How does a binder grip a surface made largely of loops, where aromatic rings and prolines lie beside exposed backbone and an acidic side chain? Nonpolar groups favor burial, but polar groups buried along with them need new partners to replace water. That is the problem posed by this site on DNA polymerase III subunit chi from Neisseriales.

Target sequence: MTQIDFYHHVADPAGFACRLAATVIRHGERLTVLLADEAALAGFDTRLWSFPPQGFVPHVRLDDPLAAETPVLLTTALPATPVTGVLLNLSLGEPANFTAYPRILEIVGEDDAQLARARDVARAYKRAGLDTTYHDMAGR

Our binder is a nanobody of 116 residues, starting from: QLQLVESGGGLVQAGGSLRLSCTASGSADYMGWFRQGPGKEREFVAYIIVGSGSTYYADSVKGRFTISRDNAKNTLYLQMNSLKSEDTAVYYCAAVQKADDYTLVWGKGTRVTVSS

Predicted complex (target, then binder):
């Protein structure tokens, strides 16, 4: 059954997303990161090469020839069949076919638009009968 | 403990070529080159997947730089051609050991200066 983890009260969502990616692969998992559009993907790609400072998190786009050998995959559109067990959702709504993923990570920043988005996404997960776990990141 | 030692940096004229080396004391799953120019953040240059030999490049160096590895010598190379002044940086070798929770190791760096 799909496990949903919400990390909320996040002051720097982009930086936290990079820390999550590093943590996921350190635990031996592969990660797909879904971004809202190509500009967001380009920004995250660049940030992940240098964050945390002196970090090296191997990553490519999901459609790259190296995707099968690379622990972190970036995309704006999910494949029909999941290629990783963990999905980090940085898009504007719930992922397509989200029950196909064993685990989904959600990040909630502090502004009203992100809170509203998070409520809509959480409602979609609840309608699917999924339990969610909330992690309060305030002061982190 | 895995150690990385870079060499081959120096002063070179724009349009010239230079080859960097990085010798590893043990095994790694991913090896790569990063660089840090004056007053800039460190940036990615290229990496190689040690097992398959597959390579990946930053857009800024595609077609000019080639990453390669000699498995017998446990040595990573970066062939830099058509050098530009913006390639001036300290170049760092990095390695990731996947089986050890993606443990990351850095070399001390080697300086490349591209003059007009």
């Amino acid at each position: 059954m799909t496990q949903i983890d919400f990390y909320h009260h996040v002051a720097d969502p982009a930086g936290f997303a990079c820390r999550l990616a590093a943590t996921v692969i350190r635990h031996g998992e592969r990660l797909t990161v879904l971004l809202a559009d190509e500009a967001a993907l380009a920004g995250f790609d660049t940030r992940l090469w240098s964050f945390p400072p002196q970090g090296f998190v191997p990553h490519v786009r999901l459609d790259d020839p190296l995707a099968a050998e690379t622990p972190v995959l970036l995309t704006t559109a999910l494949p029909a069949t999941p290629v990783t067990g963990v999905l980090l959702n940085l898009s504007l709504g719930e992922p397509a076919n989200f029950t196909a993923y064993p685990r989904i990570l959600e990040i909630v920043g502090e502004d009203d638009a992100q809170l509203a988005r998070a409520r809509d996404v959480a409602r979609a997960y609840k309608r699917a009968g999924l339990d969610t776990t909330y992690h309060d990141m305030a002061g982190r | 403990q895995l150690q990385l030692v870079e060499s081959g940096g120096g002063l070179v004229q724009a349009g010239g070529s230079l080859r960097l080396s990085c010798t590893a004391s043990g095994s790694a799953d991913y090896m790569g080159w990063f660089r840090q120019g004056p007053g800039k953040e460190r940036e990615f240059v290229a990496y190689i997947i040690v097992g398959s030999g597959s390579t990946y490049y930053a857009d800024s160096v595609k077609g000019r730089f080639t990453i390669s590895r000699d498995n017998a010598k446990n040595t990573l190379y970066l062939q830099m051609n058509s050098l530009k002044s913006e390639d001036t940086a300290v170049y760092y070798c990095a390695a990731v050991q996947k089986a050890d929770d993606y443990t990351l190791v850095w070399g001390k760096g080697t300086r490349v200066t591209v003059s007009s």

Both chains are numbered sequentially, without an antibody numbering scheme. Each mutant is built on the best design so far, called the reference, and compared with it. Every structure here, and every gain, loss or tie, is a computational estimate rather than a measurement.

## Position 52: tyrosine

Does binding survive S52Y intact? No, it is predicted to weaken sharply. The binder's Ser52 makes a hydrogen bond to the target's Glu69, whereas tyrosine only rests against that residue. Both side chains have a hydroxyl, but the ring probably holds it too far out to meet the carboxylate.

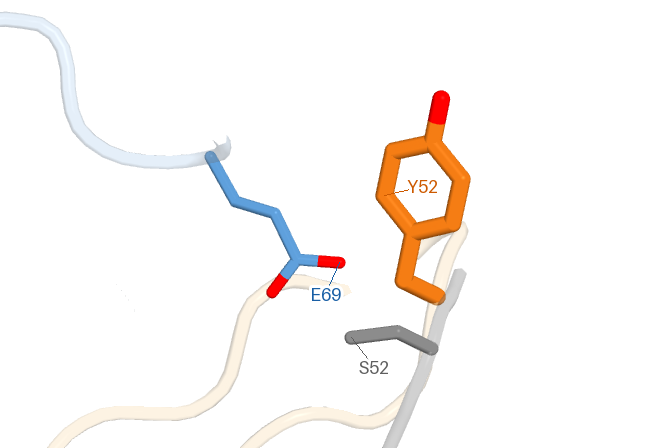
S52Y beside target Glu69, with the old side chain in gray, the new one in orange and the target in blue. Here and below, any dashes link polar atoms that lie close in one sampled model; the description keeps to bonds found in a majority of the models.

## Positions 30 and 56

Can you tell me whether Y30N with Y56R improves affinity? It does not; predicted affinity drops. Binder Tyr30 lies against target Phe56, Pro58 and Pro71 and hydrogen-bonds to the Glu69 backbone, while asparagine only grazes Phe56 and Pro58. Binder Tyr56 covers target Trp49, Val60 and Leu66, of which arginine keeps just Trp49.

Elsewhere, binder Ile49 and Tyr102 gain contact with target Leu66 and Gly28 respectively, and binder Ser54 loses its bond to Glu69. Reduced nonpolar coverage is a likely cause, though we cannot divide the blame between the replacements.

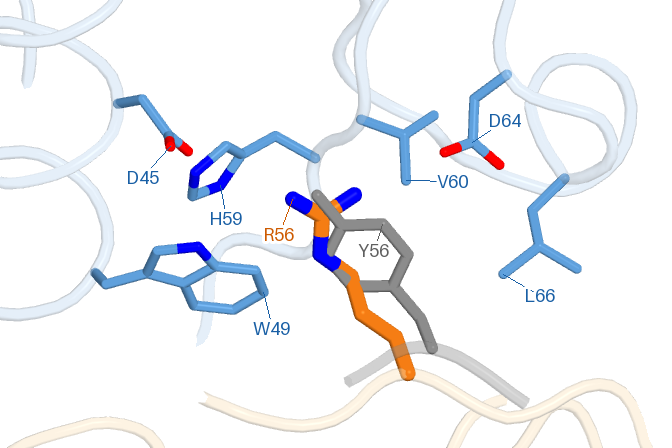
Y56R amid target residues including Trp49, Val60 and Leu66.

## Position 52: glycine

Compare the S52G mutant with the reference: which binds more tightly? The reference does, by prediction. Glycine gives up the hydrogen bond to target Glu69 and makes no lasting contact of its own. Since shrinking this side chain also hurts, serine's value seems to lie in its hydroxyl as well as its size.

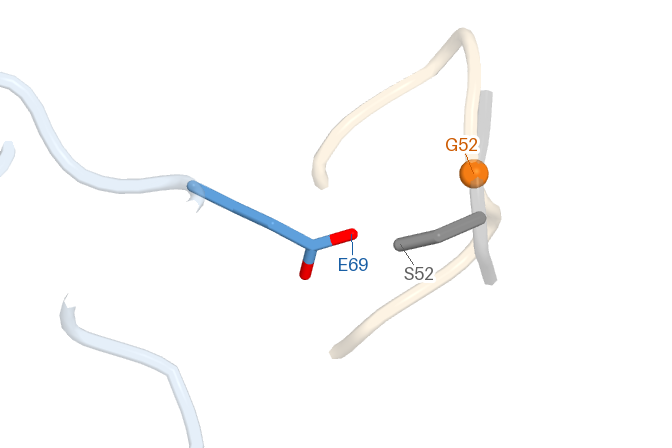
S52G beside target Glu69.

## Position 54: isoleucine

Does S54I strengthen or weaken the complex? It greatly weakens the modelled complex. Isoleucine touches target Leu66 and Glu69, but the hydrogen bond from binder Ser54 to Glu69 disappears, as does the one from neighboring Ser52. Covering a carboxylate while removing its partners probably costs more than the added packing repays.

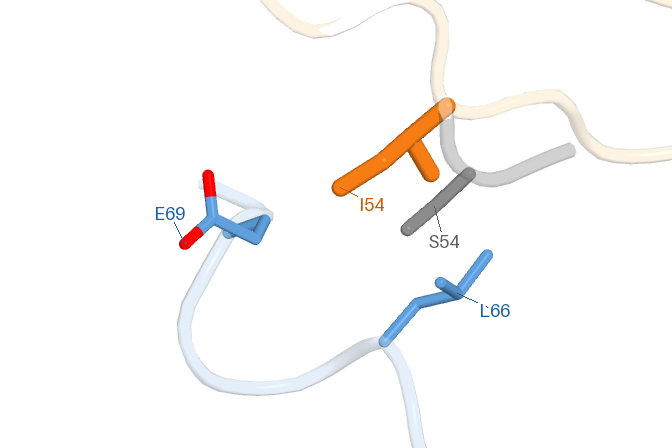
S54I with target Leu66 and Glu69.

## Position 32: tyrosine

Which direction does binding move with G32Y? Steeply downward, the prediction says. Binder Gly32 just brushes target Phe56. The mutant cannot be placed reliably on the target, so we have no new contacts to read. One possibility is that glycine leaves room for Phe56, which a tyrosine would crowd.

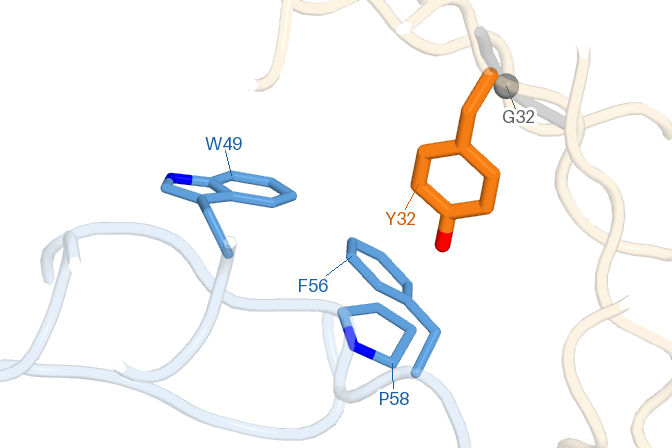
G32Y with target Trp49, Phe56 and Pro58.

## Position 47: valine

Does binding come through Y47V unharmed? No, it is expected to weaken. Binder Tyr47 spans target Trp49, Phe56 and Pro58, but valine reaches only Phe56. The binder's Tyr30, Phe34 and Tyr56 also lose touch with target Phe56, Trp49 and Leu66 respectively, which suggests that the large ring helps seat the surrounding aromatic residues.

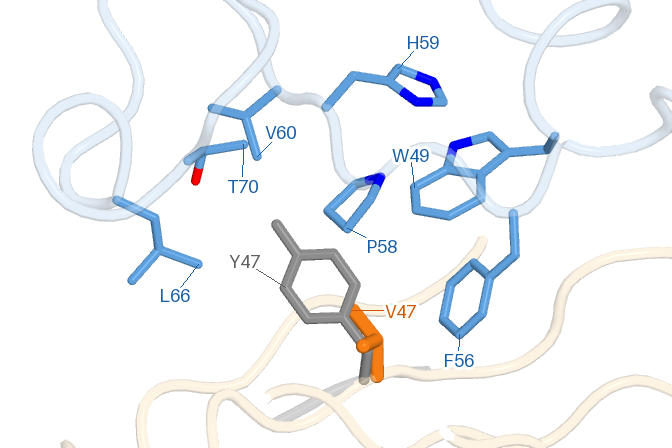
Y47V amid target residues including Trp49, Phe56 and Pro58.

## Position 49: histidine

Would you say that I49H improves affinity? No, computed affinity falls. Binder Ile49 sits against target Glu69, and histidine hardly makes contact there. Glutamate has a hydrocarbon stem as well as a charge, and a branched aliphatic side chain may fit against it better than a flat, polar ring.

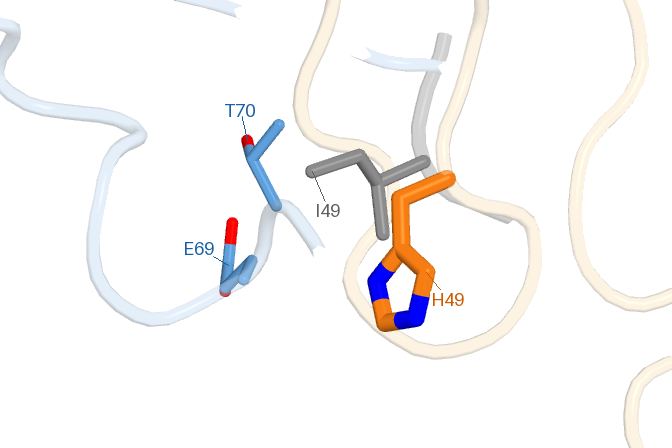
I49H with target Glu69 and Thr70.

## Positions 55 and 95

Set the mutant carrying T55A and A95F beside the reference: which holds the target more tightly? The mutant is predicted to, and it becomes the reference. Binder residue 55 only skims target Leu66 before and after, and residue 95 has no persistent target contact in either form. The contacts do not explain the gain, and neither replacement can be credited alone.

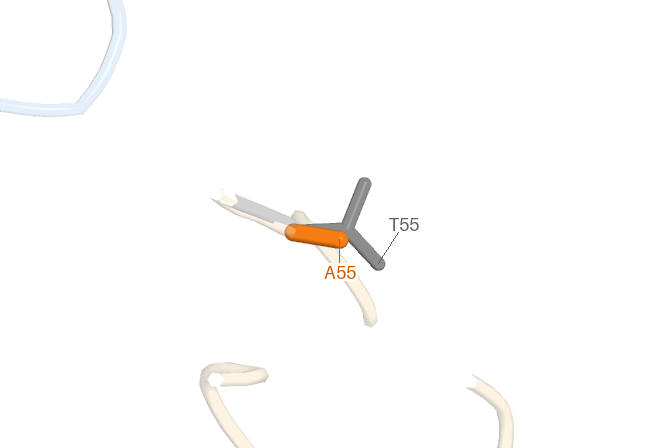
T55A, with no target residue near enough to be drawn.

## Position 30: tryptophan

Does Y30W make the complex stronger or weaker? Neither, as far as the prediction can tell, so Tyr30 stays. Tryptophan still covers target Phe56, Pro58 and Pro71. It lacks the hydrogen bond to the Glu69 backbone, and a bond from binder Tyr47 to target Thr70 also goes. Perhaps the broader ring compensates, or those bonds matter less than the packing.

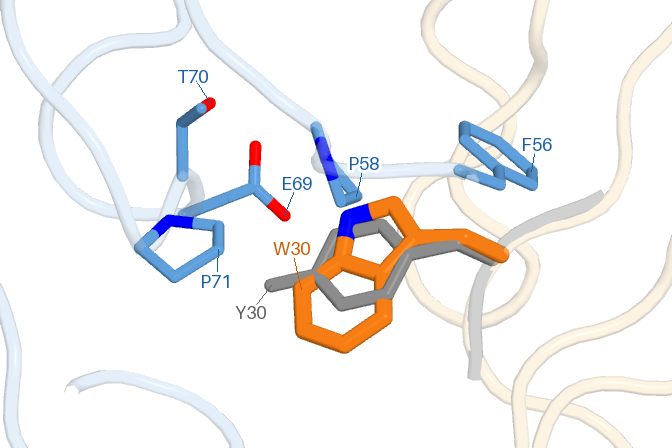
Y30W with target Phe56, Pro58, Glu69, Thr70 and Pro71.

## Position 49: leucine

Which way does binding move with I49L? Downward, by computation. In the current reference, binder Ile49 touches both Leu66 and Glu69 of the target, and leucine retains only Glu69. These side chains are isomers, so the difference probably comes from shape: isoleucine branches closer to the backbone.

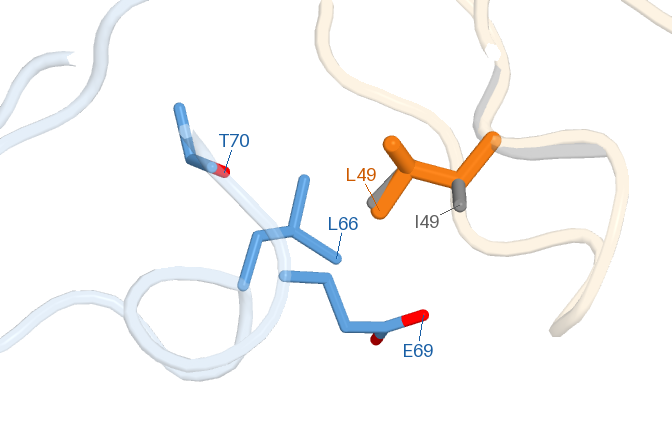
I49L with target Leu66, Glu69 and Thr70.

## Position 30: lysine

Does binding withstand Y30K? No, the predicted loss is large. Of tyrosine's partners on the target, lysine keeps only Pro58. Farther away, binder Tyr102 leaves target Ile25, and binder Trp106 loses both its packing and its hydrogen bond at target Gln54. A flexible, charged chain seems a poor substitute for a ring on this nonpolar patch.

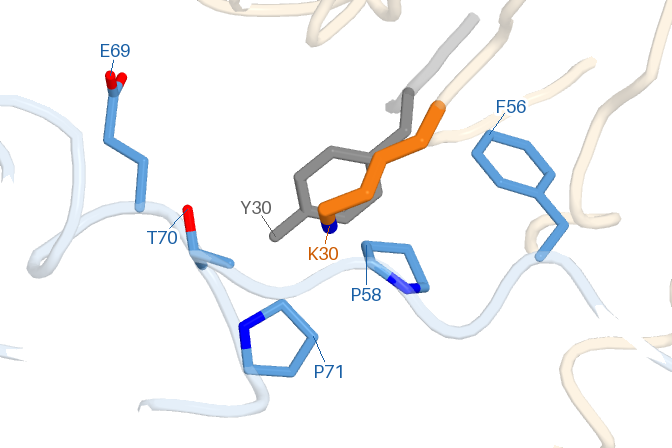
Y30K amid target residues including Phe56, Pro58 and Pro71.

## Positions 49 and 56

Can anyone say whether I49E with Y56L raises affinity? It does not; modelled affinity declines. Binder Glu49 still touches target Glu69, but now brings negative charges together. Binder Leu56 keeps target Trp49 and Val60 while losing Leu66.

Binder Asp101 gains contact with target Arg26, but binder Tyr47 loses target Pro58 and its bond to Thr70, and binder Trp106 loses its bond to target Gln54. Repulsion and reduced packing are both plausible causes, which this mutant cannot separate.

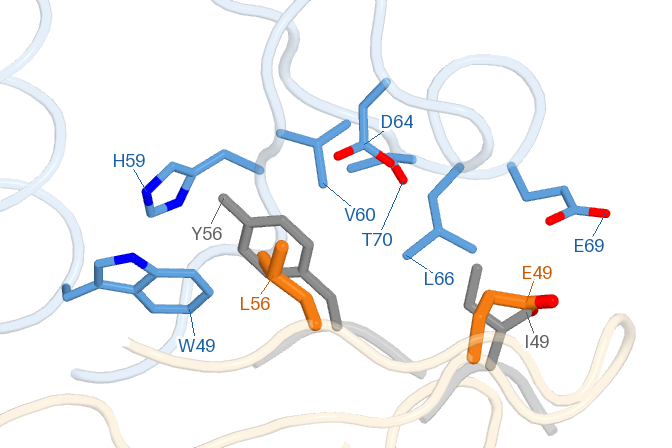
Y56L and I49E amid target residues including Trp49, Val60, Leu66 and Glu69.

## Position 104: asparagine

Which binds more tightly, the L104N mutant or the reference? The prediction favors the mutant, so L104N is carried forward. Binder Leu104 rests against target Gly55 and Phe56. Asparagine, similar in size, preserves those contacts and adds a hydrogen bond to the Phe56 backbone. That bond probably supplies the gain, for even a hydrophobic residue has a polar main chain, and loops often leave it available.

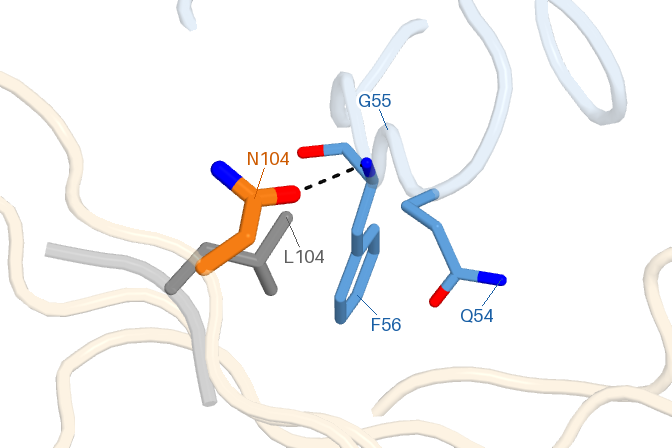
L104N with target Gln54, Gly55 and Phe56.

## Position 30: proline

Does Y30P tighten or loosen the complex? It is predicted to loosen it. Proline touches target Pro58 but gives up Phe56, Pro71 and the bond to the Glu69 backbone, while binder Tyr102 loses target Ile25. Proline's small ring presumably cannot span the patch that an aromatic ring covers.

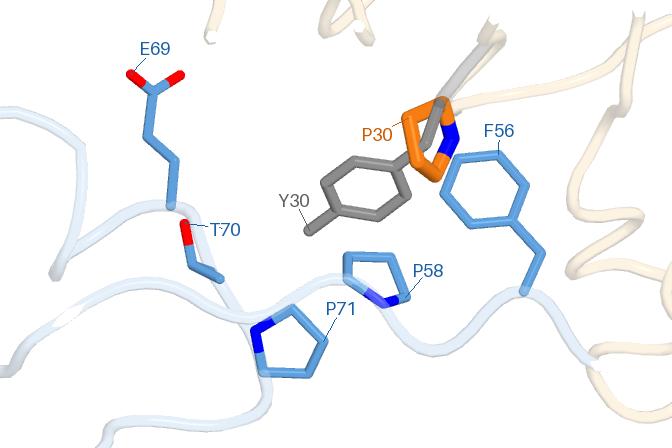
Y30P amid target residues including Phe56, Pro58 and Pro71.

## Position 52: tyrosine in a new background

Where does binding go with S52Y, now that the reference has changed? Downward in the prediction, though less steeply than before. Again the hydrogen bond to target Glu69 gives way to simple packing. Binder Tyr56 picks up a contact with target Asp64, apparently too little to make up the difference.

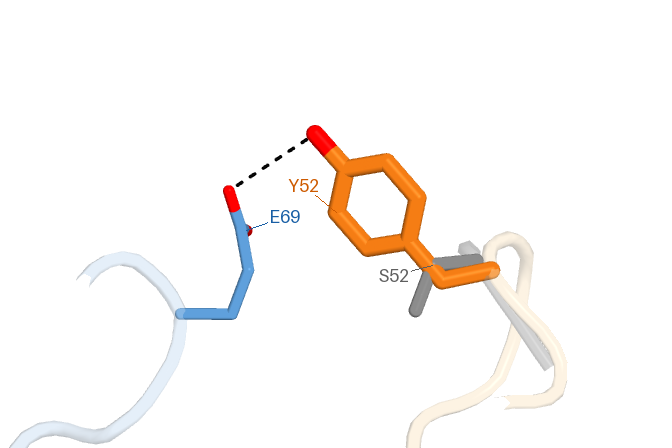
S52Y next to target Glu69.

## Position 96: threonine

Does binding survive V96T intact? Yes, predicted binding is about the same, and the reference keeps valine. Binder Val96 touches target Phe56; threonine does too, and also reaches Pro58. The side chains share a branched shape, which may matter more here than their difference in polarity.

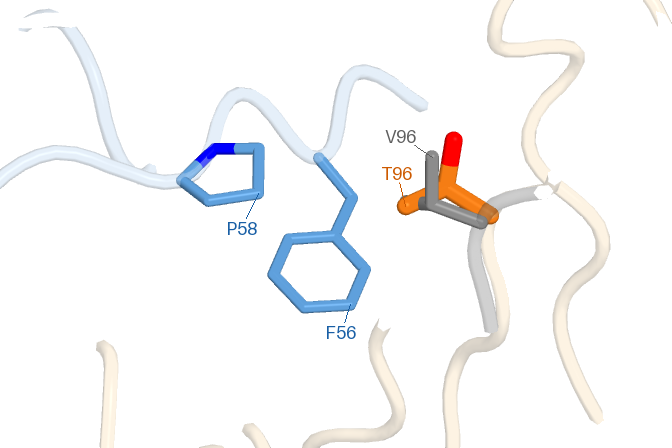
V96T with target Phe56 and Pro58.

## Position 98: tyrosine

Would you expect K98Y to improve affinity? It does improve computed affinity, and this mutant becomes the reference. Binder Lys98 has no stable target contact, whereas tyrosine lies against Ile25 and Arg26 on a target helix. In exchange, binder Tyr102 loses Ile25, and binder Asn104 no longer packs against target Phe56. The ring probably offers the helix a useful flat surface, and removing a positive charge near Arg26 may help too.

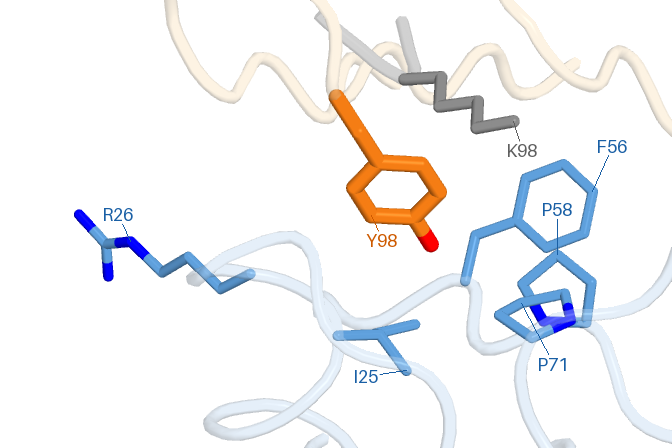
K98Y amid target residues including Ile25 and Arg26.

## Position 30: leucine

Compare the Y30L mutant with the reference: which has the firmer hold? The reference, by a wide predicted margin. Leucine retains only target Pro58. Binder Tyr98 shifts from target Ile25 to Pro71, while binder Tyr102 regains Ile25 and bonds to the target's Phe56 backbone. These adjustments do not appear to repay the loss, suggesting that hydrophobicity alone cannot replace an aromatic ring here.

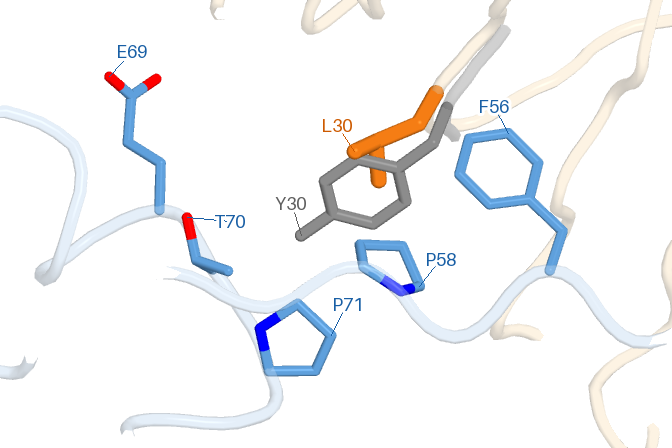
Y30L amid target residues including Phe56, Pro58 and Pro71.

## What does this target want?

The best design overall carries T55A, A95F, K98Y and L104N. It is predicted to bind far better than the start, and its interface is modelled with confidence.

Its sequence: QLQLVESGGGLVQAGGSLRLSCTASGSADYMGWFRQGPGKEREFVAYIIVGSGSAYYADSVKGRFTISRDNAKNTLYLQMNSLKSEDTAVYYCAFVQYADDYTNVWGKGTRVTVSS

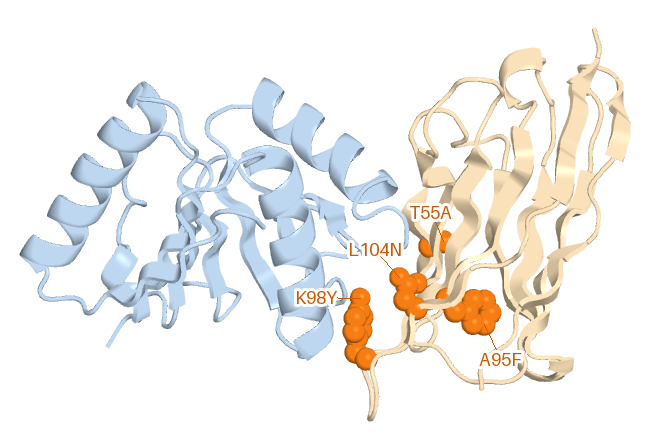
The whole final complex, with the target in pale blue, the binder in pale orange and the side chains that differ from the start as orange spheres.

The predictions favor an aromatic face over the target's Trp49, Phe56, Pro58 and nearby nonpolar residues, supplied by binder Tyr30, Tyr47 and Tyr56. Position 30 accepts tyrosine or tryptophan, and position 47 prefers tyrosine to valine. The case for Tyr56 is less certain, since it changes only alongside other replacements. Binder Phe34, Arg42, Phe44, Ala94, Tyr102 and Trp106 also contact the target but are never varied.

Around that face, the predictions favor short polar groups where the target offers hydrogen bonds: binder Ser52 for target Glu69, and binder Asn104 for the target's Phe56 backbone. Serine also beats isoleucine at binder position 54, although its bond to Glu69 is absent from the final model. The binder does best with isoleucine at 49, valine or threonine at 96, and tyrosine at 98 against the target helix. Its Ala55 and Phe95 are favored as a pair, for reasons unknown.

What should the binder avoid? The predictions count against a nonaromatic residue at 30, a bulky ring at 32 and anything that strips target Glu69 of its serine partners. They probably count against a negative charge beside that glutamate as well.